Interviewer: The target is a VbhA antitoxin domain-containing protein from Microvirga: MTYSRDTTAISEITGQAVNTWSEEWQHECEARAVLKMSKEERDRFFNGKKDADGKTIDRGVISIRGLKSAEQIRTTVERMQVARG

The starting binder is a nanobody: QVQLVETGGGLVQPGGSLRLSCTASGFTFDEYDLNWVRQAPGKGLEWLSGIFAGSHLRYYADSVKGRFTISRDNAKNTLYLQMNSLQPDDTAVYFCAKWVAYEDDDDDDYESFTYWGQGTQVTVSS

Computed backbone of the complex, before any changes:
């Protein structure tokens, strides 16, 4: 079976159909993964982690993708939380 | 021009394992987050896993957590997905994807970067 690029799913955030090949769907999927993270994992995801000497162990989304992208992810996560109640 | 080419799919029995590869070209591989997604027959894309640029930070969807492992080899420009304990509902075409939303990126044509090629078919059947 071959794949189809016109497939849709219902957005958990808007309740409307969204193309699953769209950037909107990909951002929603990422937000869903972030929402399942523990508080410690989510902080590391956004802000990264430094060792005891202050050396960067992991870079976070803010460092890697920039602040604009990080805020977009935060907004999507918040909208998903609101939609879930 | 960004290209991602997935390989390593095939037919396996339930409980089996496969290792998928995604070879990349046309961008500085180690500067971008990379993801695996899949599309099962008659369904939409499901996001599976991501790995950050310049980091060992990895994250997974619940459906695959504990069974799948994402990794990257920056010297080979290759992303991997090790899939263990495969079940029939893992049957899908698997794609790797480049995530484009970087603050300093002046080219916003990122929709063309979320999927490349034909993907690689994984079939899990007894």
């Amino acid at each position: 079976m071959t794949y189809s690029r016109d497939t849709t799913a219902i957005s958990e955030i808007t309740g409307q159909a969204v193309n699953t090949w769209s950037e909107e769907w990909q951002h929603e999927c990422e937000a869903r993964a972030v929402l399942k993270m523990s508080k410690e994992e989510r902080d590391r995801f956004f802000n990264g982690k430094k060792d005891a000497d202050g050396k960067t162990i992991d870079r976070g989304v803010i460092s890697i993708r920039g602040l604009k992208s990080a805020e977009q992810i935060r907004t999507t996560v918040e909208r998903m939380q609101v939609a879930r109640g | 021009q960004v290209q991602l080419v997935e390989t390593g799919g095939g037919l396996v029995q339930p409980g089996g394992s496969l290792r998928l590869s995604c070879t990349a070209s046309g961008f500085t591989f180690d500067e971008y987050d990379l993801n695996w997604v899949r599309q099962a027959p008659g369904k939409g894309l499901e996001w599976l896993s991501g790995i950050f640029a310049g980091s060992h930070l990895r994250y997974y969807a619940d459906s695959v957590k504990g069974r799948f492992t994402i990794s990257r080899d920056n010297a080979k420009n290759t992303l991997y997905l090790q899939m263990n304990s495969l079940q029939p509902d893992d049957t899908a075409v698997y794609f790797c994807a480049k995530w484009v939303a970087y603050e300093d990126d002046d080219d916003d044509d990122y929709e063309s970067f979320t999927y490349w090629g034909q993907g690689t078919q994984v079939t899990v059947s007894s």

Where do they meet?

Designer: Numbering each chain sequentially, without an antibody scheme, the binder's framework lies against target Y3, W21 and A33. Its CDR2 loop covers target M37, F45 and I64, while CDR3 reaches target Q26 and R65. All structures and binding outcomes here are computed predictions, not measurements.

Interviewer: Does H56R bind more strongly than the reference, our best design so far?

Designer: No, predicted binding is about equal. Arginine keeps this CDR2 position's backbone hydrogen bond to target D58 and adds contact with target I57, without evident benefit. Histidine stays.

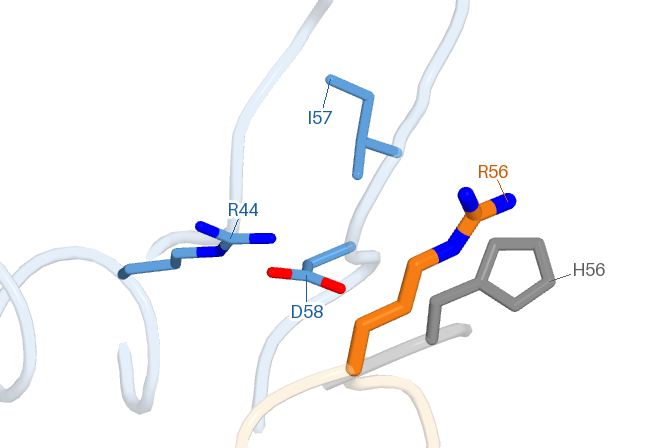
H56R near target R44, I57 and D58, with the old side chain gray, the new orange and target residues blue. In every panel, a dashed line is a polar contact in that particular model; some don't hold up in repeat predictions, and the text doesn't count them.

Interviewer: Good or bad for binding: F52Y+L57I+Y102F+Y110R?

Designer: Neither, by prediction, so the reference stands. Binder Y52 gains a hydrogen bond to target E30, while position 102 loses target I64 and R65, possibly cancelling out. Binder I57 packs as leucine does, and position 110 stays unengaged.

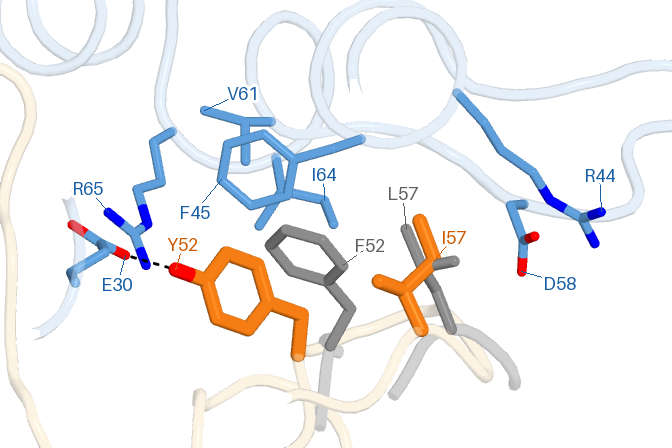
F52Y+L57I near target E30, R44 and F45.

Interviewer: Would you expect Y115F to loosen the hold?

Designer: No, the modelled hold is unchanged. Neither ring at this CDR3 position steadily touches the target, and tyrosine stays.

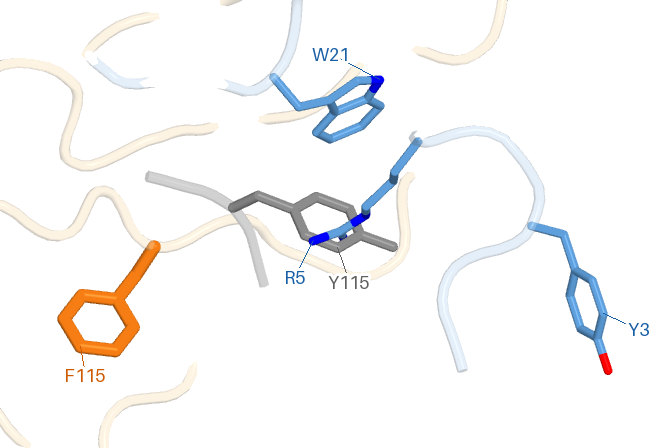
Y115F with target Y3, R5 and W21.

Interviewer: Should L57W+Y59D keep, gain or lose binding?

Designer: It is expected to lose binding. Both original CDR2 residues rest against target F45, and binder Y59 hydrogen-bonds to target E30. The variant cannot be placed reliably, but added bulk or an acid near E30 may fit poorly.

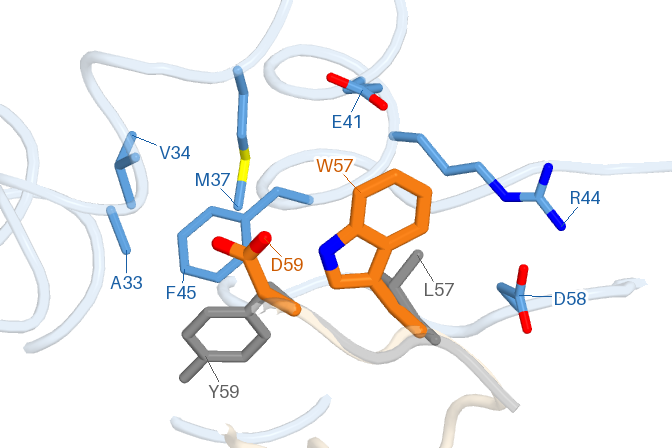
L57W+Y59D laid onto the earlier design's pose, near target M37, R44 and F45.

Interviewer: Does the binder do better with F52Y alone?

Designer: Yes, it is predicted to bind better and becomes the reference. The ring keeps target F45 and trades V61 and I64 for M37. Nearby, binder A53 picks up target I64, and binder G54 bonds to target R59 through their backbones, suggesting a better-seated CDR2.

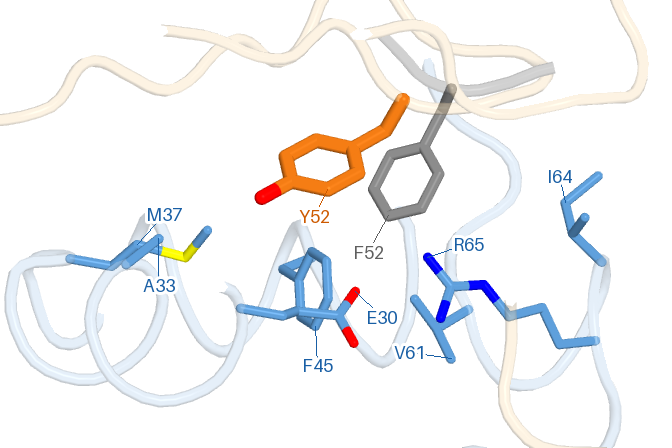
F52Y among target M37, F45, V61 and I64.

Interviewer: Stronger, weaker or no change: H56N+W99K+Y102D+T114A?

Designer: Far weaker, as computed. In the reference, binder H56 touches target D58, binder W99 and T114 touch target Q26, and binder Y102 touches target S69. The variant has no trustworthy placement, and no single swap can be blamed.

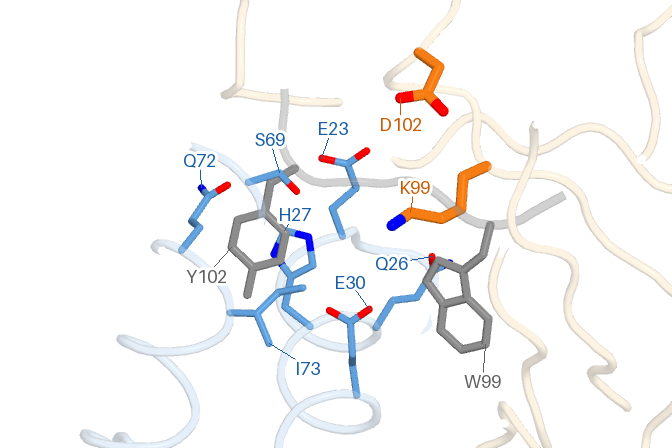
W99K+Y102D with target E23, Q26 and S69.

Interviewer: Does E31D+W99K+A101Y+E103D strengthen binding?

Designer: Yes, stronger binding is predicted, making this the reference. Binder K99 replaces packing against target Q26 with a hydrogen bond and forms a salt bridge to target E23. Binder Y101 adds a hydrogen bond to target R65, which binder D103 only grazes. In CDR1, D31 pairs with target R59. These polar matches may help collectively.

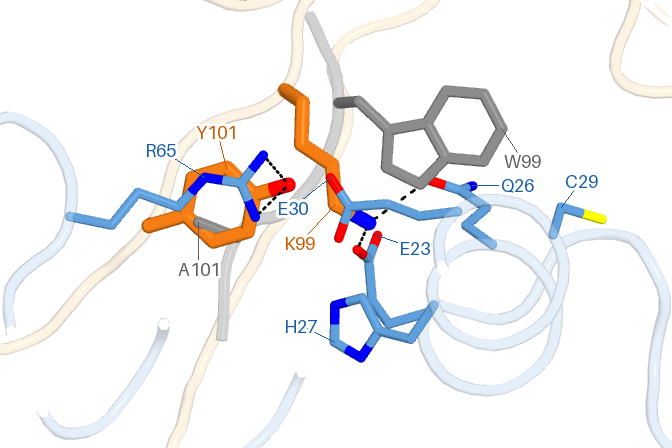
W99K+A101Y near target E23, Q26 and R65.

Interviewer: Is Y101P good or bad for binding?

Designer: Very bad, in the model. Proline loses tyrosine's packing and hydrogen bond with target R65, and may also distort CDR3. The salt bridge from binder D31 to target R59 disappears too.

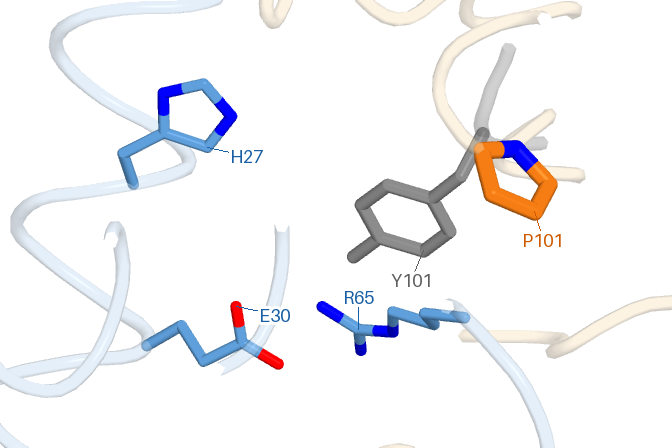
Y101P with target H27, E30 and R65.

Interviewer: Would G54Y+S55K loosen the hold?

Designer: Yes, the predicted hold loosens greatly. Binder Y54 leans on target D58 and R59 but lacks glycine's backbone bond to R59, and binder K55 drops serine's hydrogen bond to D58. This CDR2 turn may need glycine's flexibility.

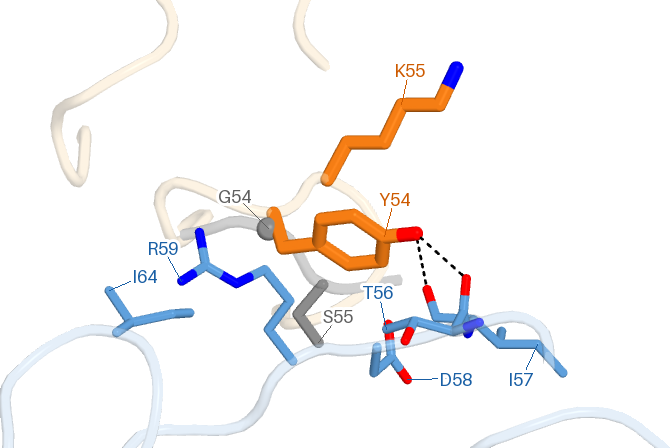
G54Y+S55K near target D58 and R59.

Interviewer: Is Y52I+S55K likely to keep, gain or lose binding?

Designer: A gain is expected, and both swaps carry forward. Binder I52 contacts target F45 and I64, where tyrosine contacts M37 and F45, and binder Y59 hydrogen-bonds to target E30. Lysine again gives up the bond to target D58, so isoleucine's hydrophobic fit is a plausible, though unisolated, cause.

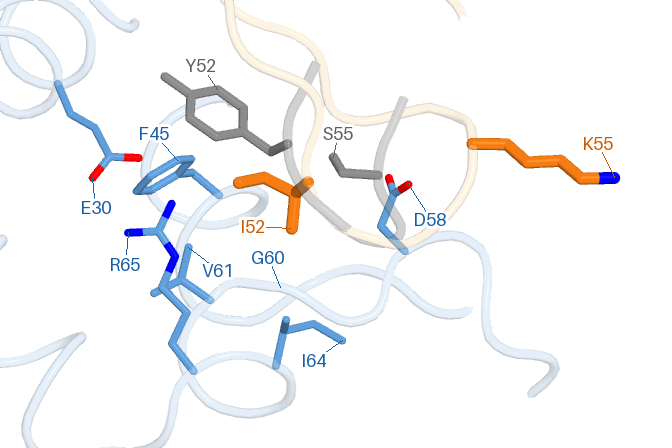
Y52I+S55K near target F45, D58 and I64.

Interviewer: Does it bind better with Y59K+K99H?

Designer: No, far worse by prediction, with no dependable bound arrangement. The swaps remove binder Y59's ring from target A33, M37 and F45, and the lysine paired with target E23. A charge on that hydrophobic patch or a mostly neutral histidine could each hurt.

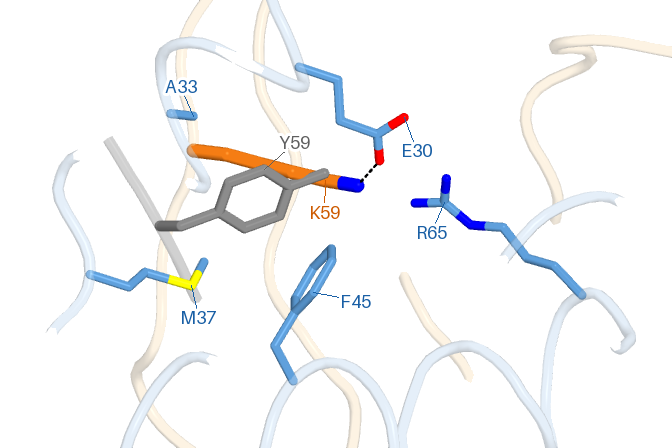
Y59K with target A33, M37 and F45.

Interviewer: How would you sort T114N: stronger, weaker or unchanged?

Designer: Weaker, as modelled. This CDR3 threonine hydrogen-bonds to target E23 through backbone and side chain, whereas asparagine hardly reaches it. Binder K99 also switches from target E23 to E30.

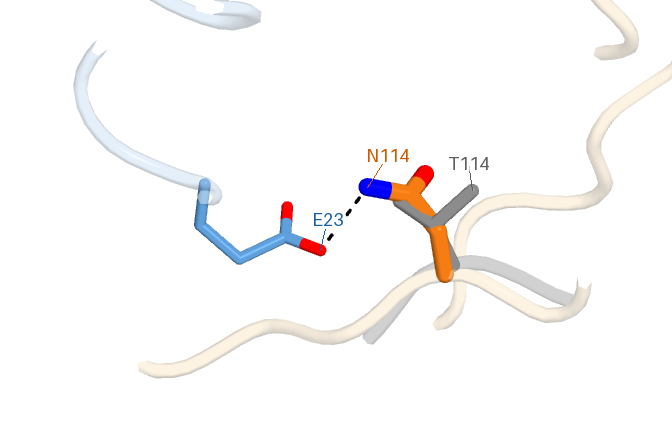
T114N beside target E23.

Interviewer: Does I52R+Y101R+Y110D+S112G bring stronger binding?

Designer: No, predicted binding weakens sharply. Binder R52 pairs with target E30 but sits near the like charge of target R65. In CDR3, position 101 loses R65, position 110 loses target S69 and Q72, and position 112 loses its hydrogen bond to target E23. Any of these could contribute.

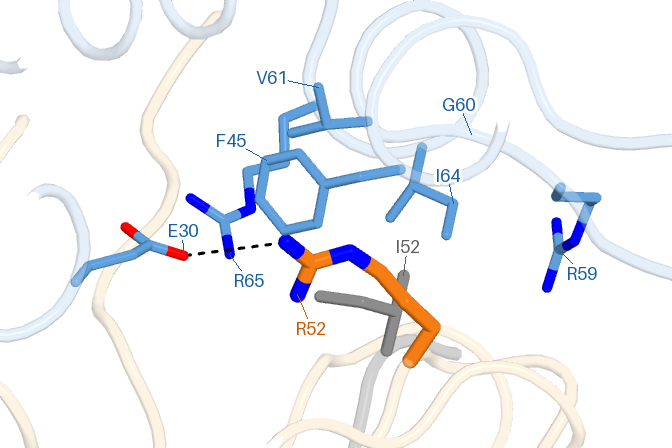
I52R among target E30, F45 and R65.

Interviewer: Good or bad: I52Y+Y101E?

Designer: Very bad, according to the prediction. Position 52 loses target I64, and binder Y59 loses target E30. Binder E101 bonds to target S69 and makes a salt bridge with R65, but lacks tyrosine's packing there. Since Y52 serves in earlier references, the missing ring at 101 may matter more.

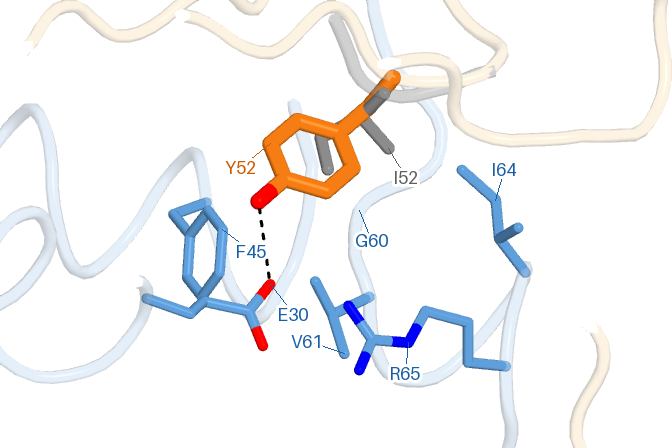
I52Y near target E30, F45 and I64.

Interviewer: Do you expect I52K+H56G+Y110D+S112G to loosen the hold?

Designer: Yes, the computed hold is much looser. Binder K52 keeps isoleucine's packing partners and pairs with target D58. However, binder G56 loses target I57, binder D110 loses target Q72, and binder G112 only brushes target E23. The new salt bridge apparently cannot compensate.

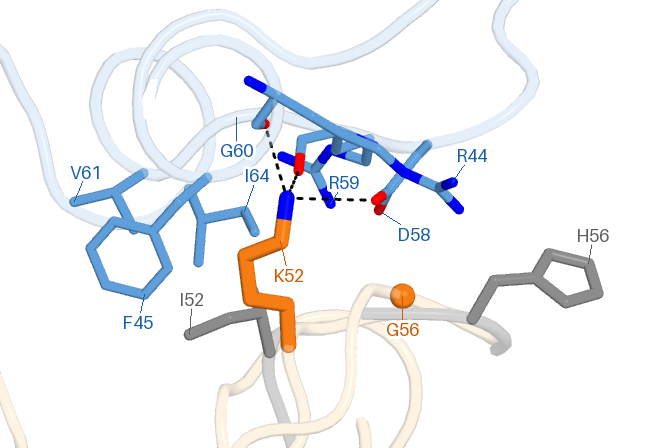
I52K+H56G near target F45, D58 and I64.

Interviewer: Should T114A keep, gain or lose binding?

Designer: A large loss is expected. Alanine has no hydroxyl and leaves target E23, while binder K99 and S112 lose their bonds to it too. Together with T114N, this suggests threonine organizes the polar network there.

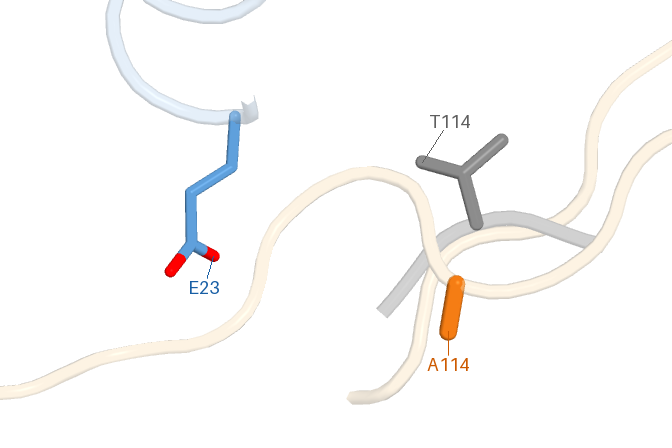
T114A beside target E23.

Interviewer: Is binding better with Y59V?

Designer: Yes, better in the model, and it becomes the reference. Valine gives up target E30 but keeps A33, M37 and F45, while binder W47 settles against E30 and binder I52 reaches target V61. Compact hydrophobic packing seems worth more than tyrosine's hydrogen bond.

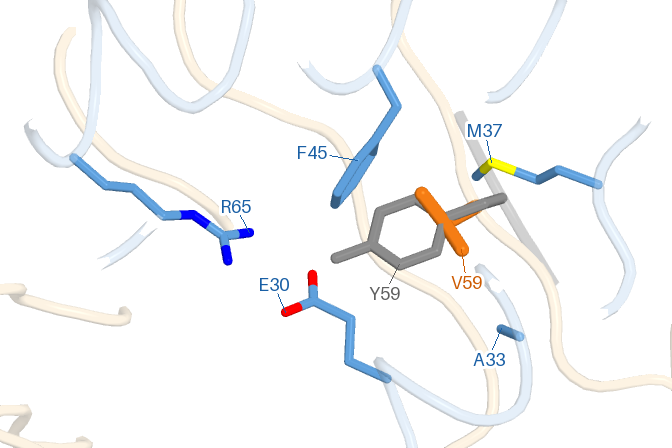
Y59V among target E30, A33, M37 and F45.

Interviewer: Stronger, weaker or no change: I52V+L57V+D104I+Y110W?

Designer: No change is predicted, so none is kept. Binder V52 trades target F45 and V61 for I64, and binder V57 trades target R44 for D58. Binder I104 loses a backbone bond to target K68, while binder W110 leaves target Q72 and lies along E23, E24 and H27. These shifts may balance.

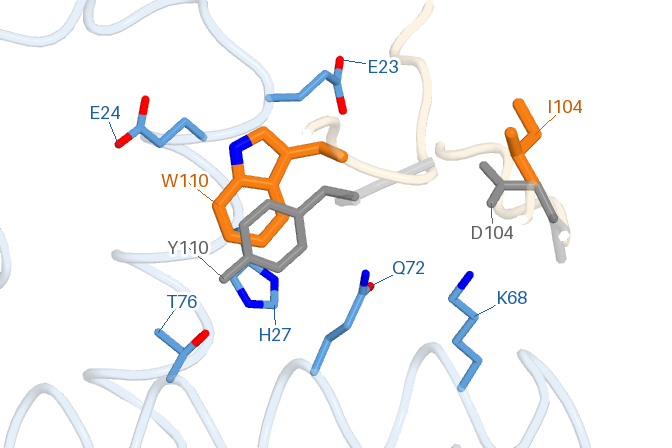
Y110W+D104I near target E23, H27 and K68.

Interviewer: Which design is best overall?

Designer: The one carrying E31D+F52I+S55K+Y59V+W99K+A101Y+E103D, predicted to bind far better than the start: QVQLVETGGGLVQPGGSLRLSCTASGFTFDDYDLNWVRQAPGKGLEWLSGIIAGKHLRVYADSVKGRFTISRDNAKNTLYLQMNSLQPDDTAVYFCAKKVYYDDDDDDDYESFTYWGQGTQVTVSS

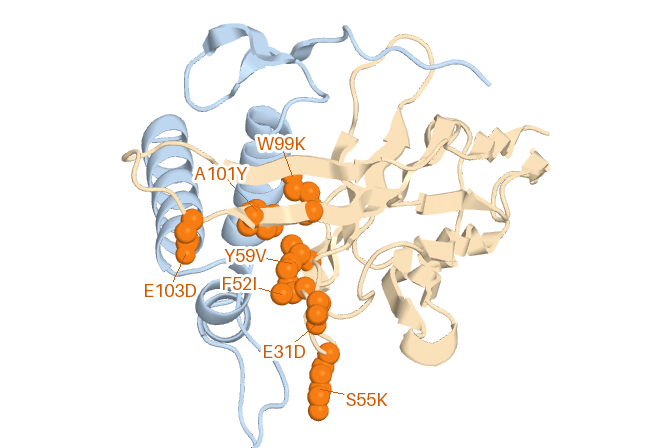
The final complex, with the target pale blue, the binder pale orange and side chains differing from the start as orange spheres.

Interviewer: What does this target want from a binder?

Designer: The predictions favor compact hydrophobic side chains at binder 52, 57 and 59 around target F45, with glycine kept at binder 54. They favor binder K99, S112 and especially T114 converging on target E23, and binder Y101 both packing against and hydrogen-bonding to target R65. Framework L45, F95 and W116 cover target W21, though no variant tests them.

They disfavor proline at binder 101 and alanine or asparagine at 114. Charges at binder 52, 59 or 101 also look best avoided, even where a salt bridge forms, although that evidence comes only from combined swaps.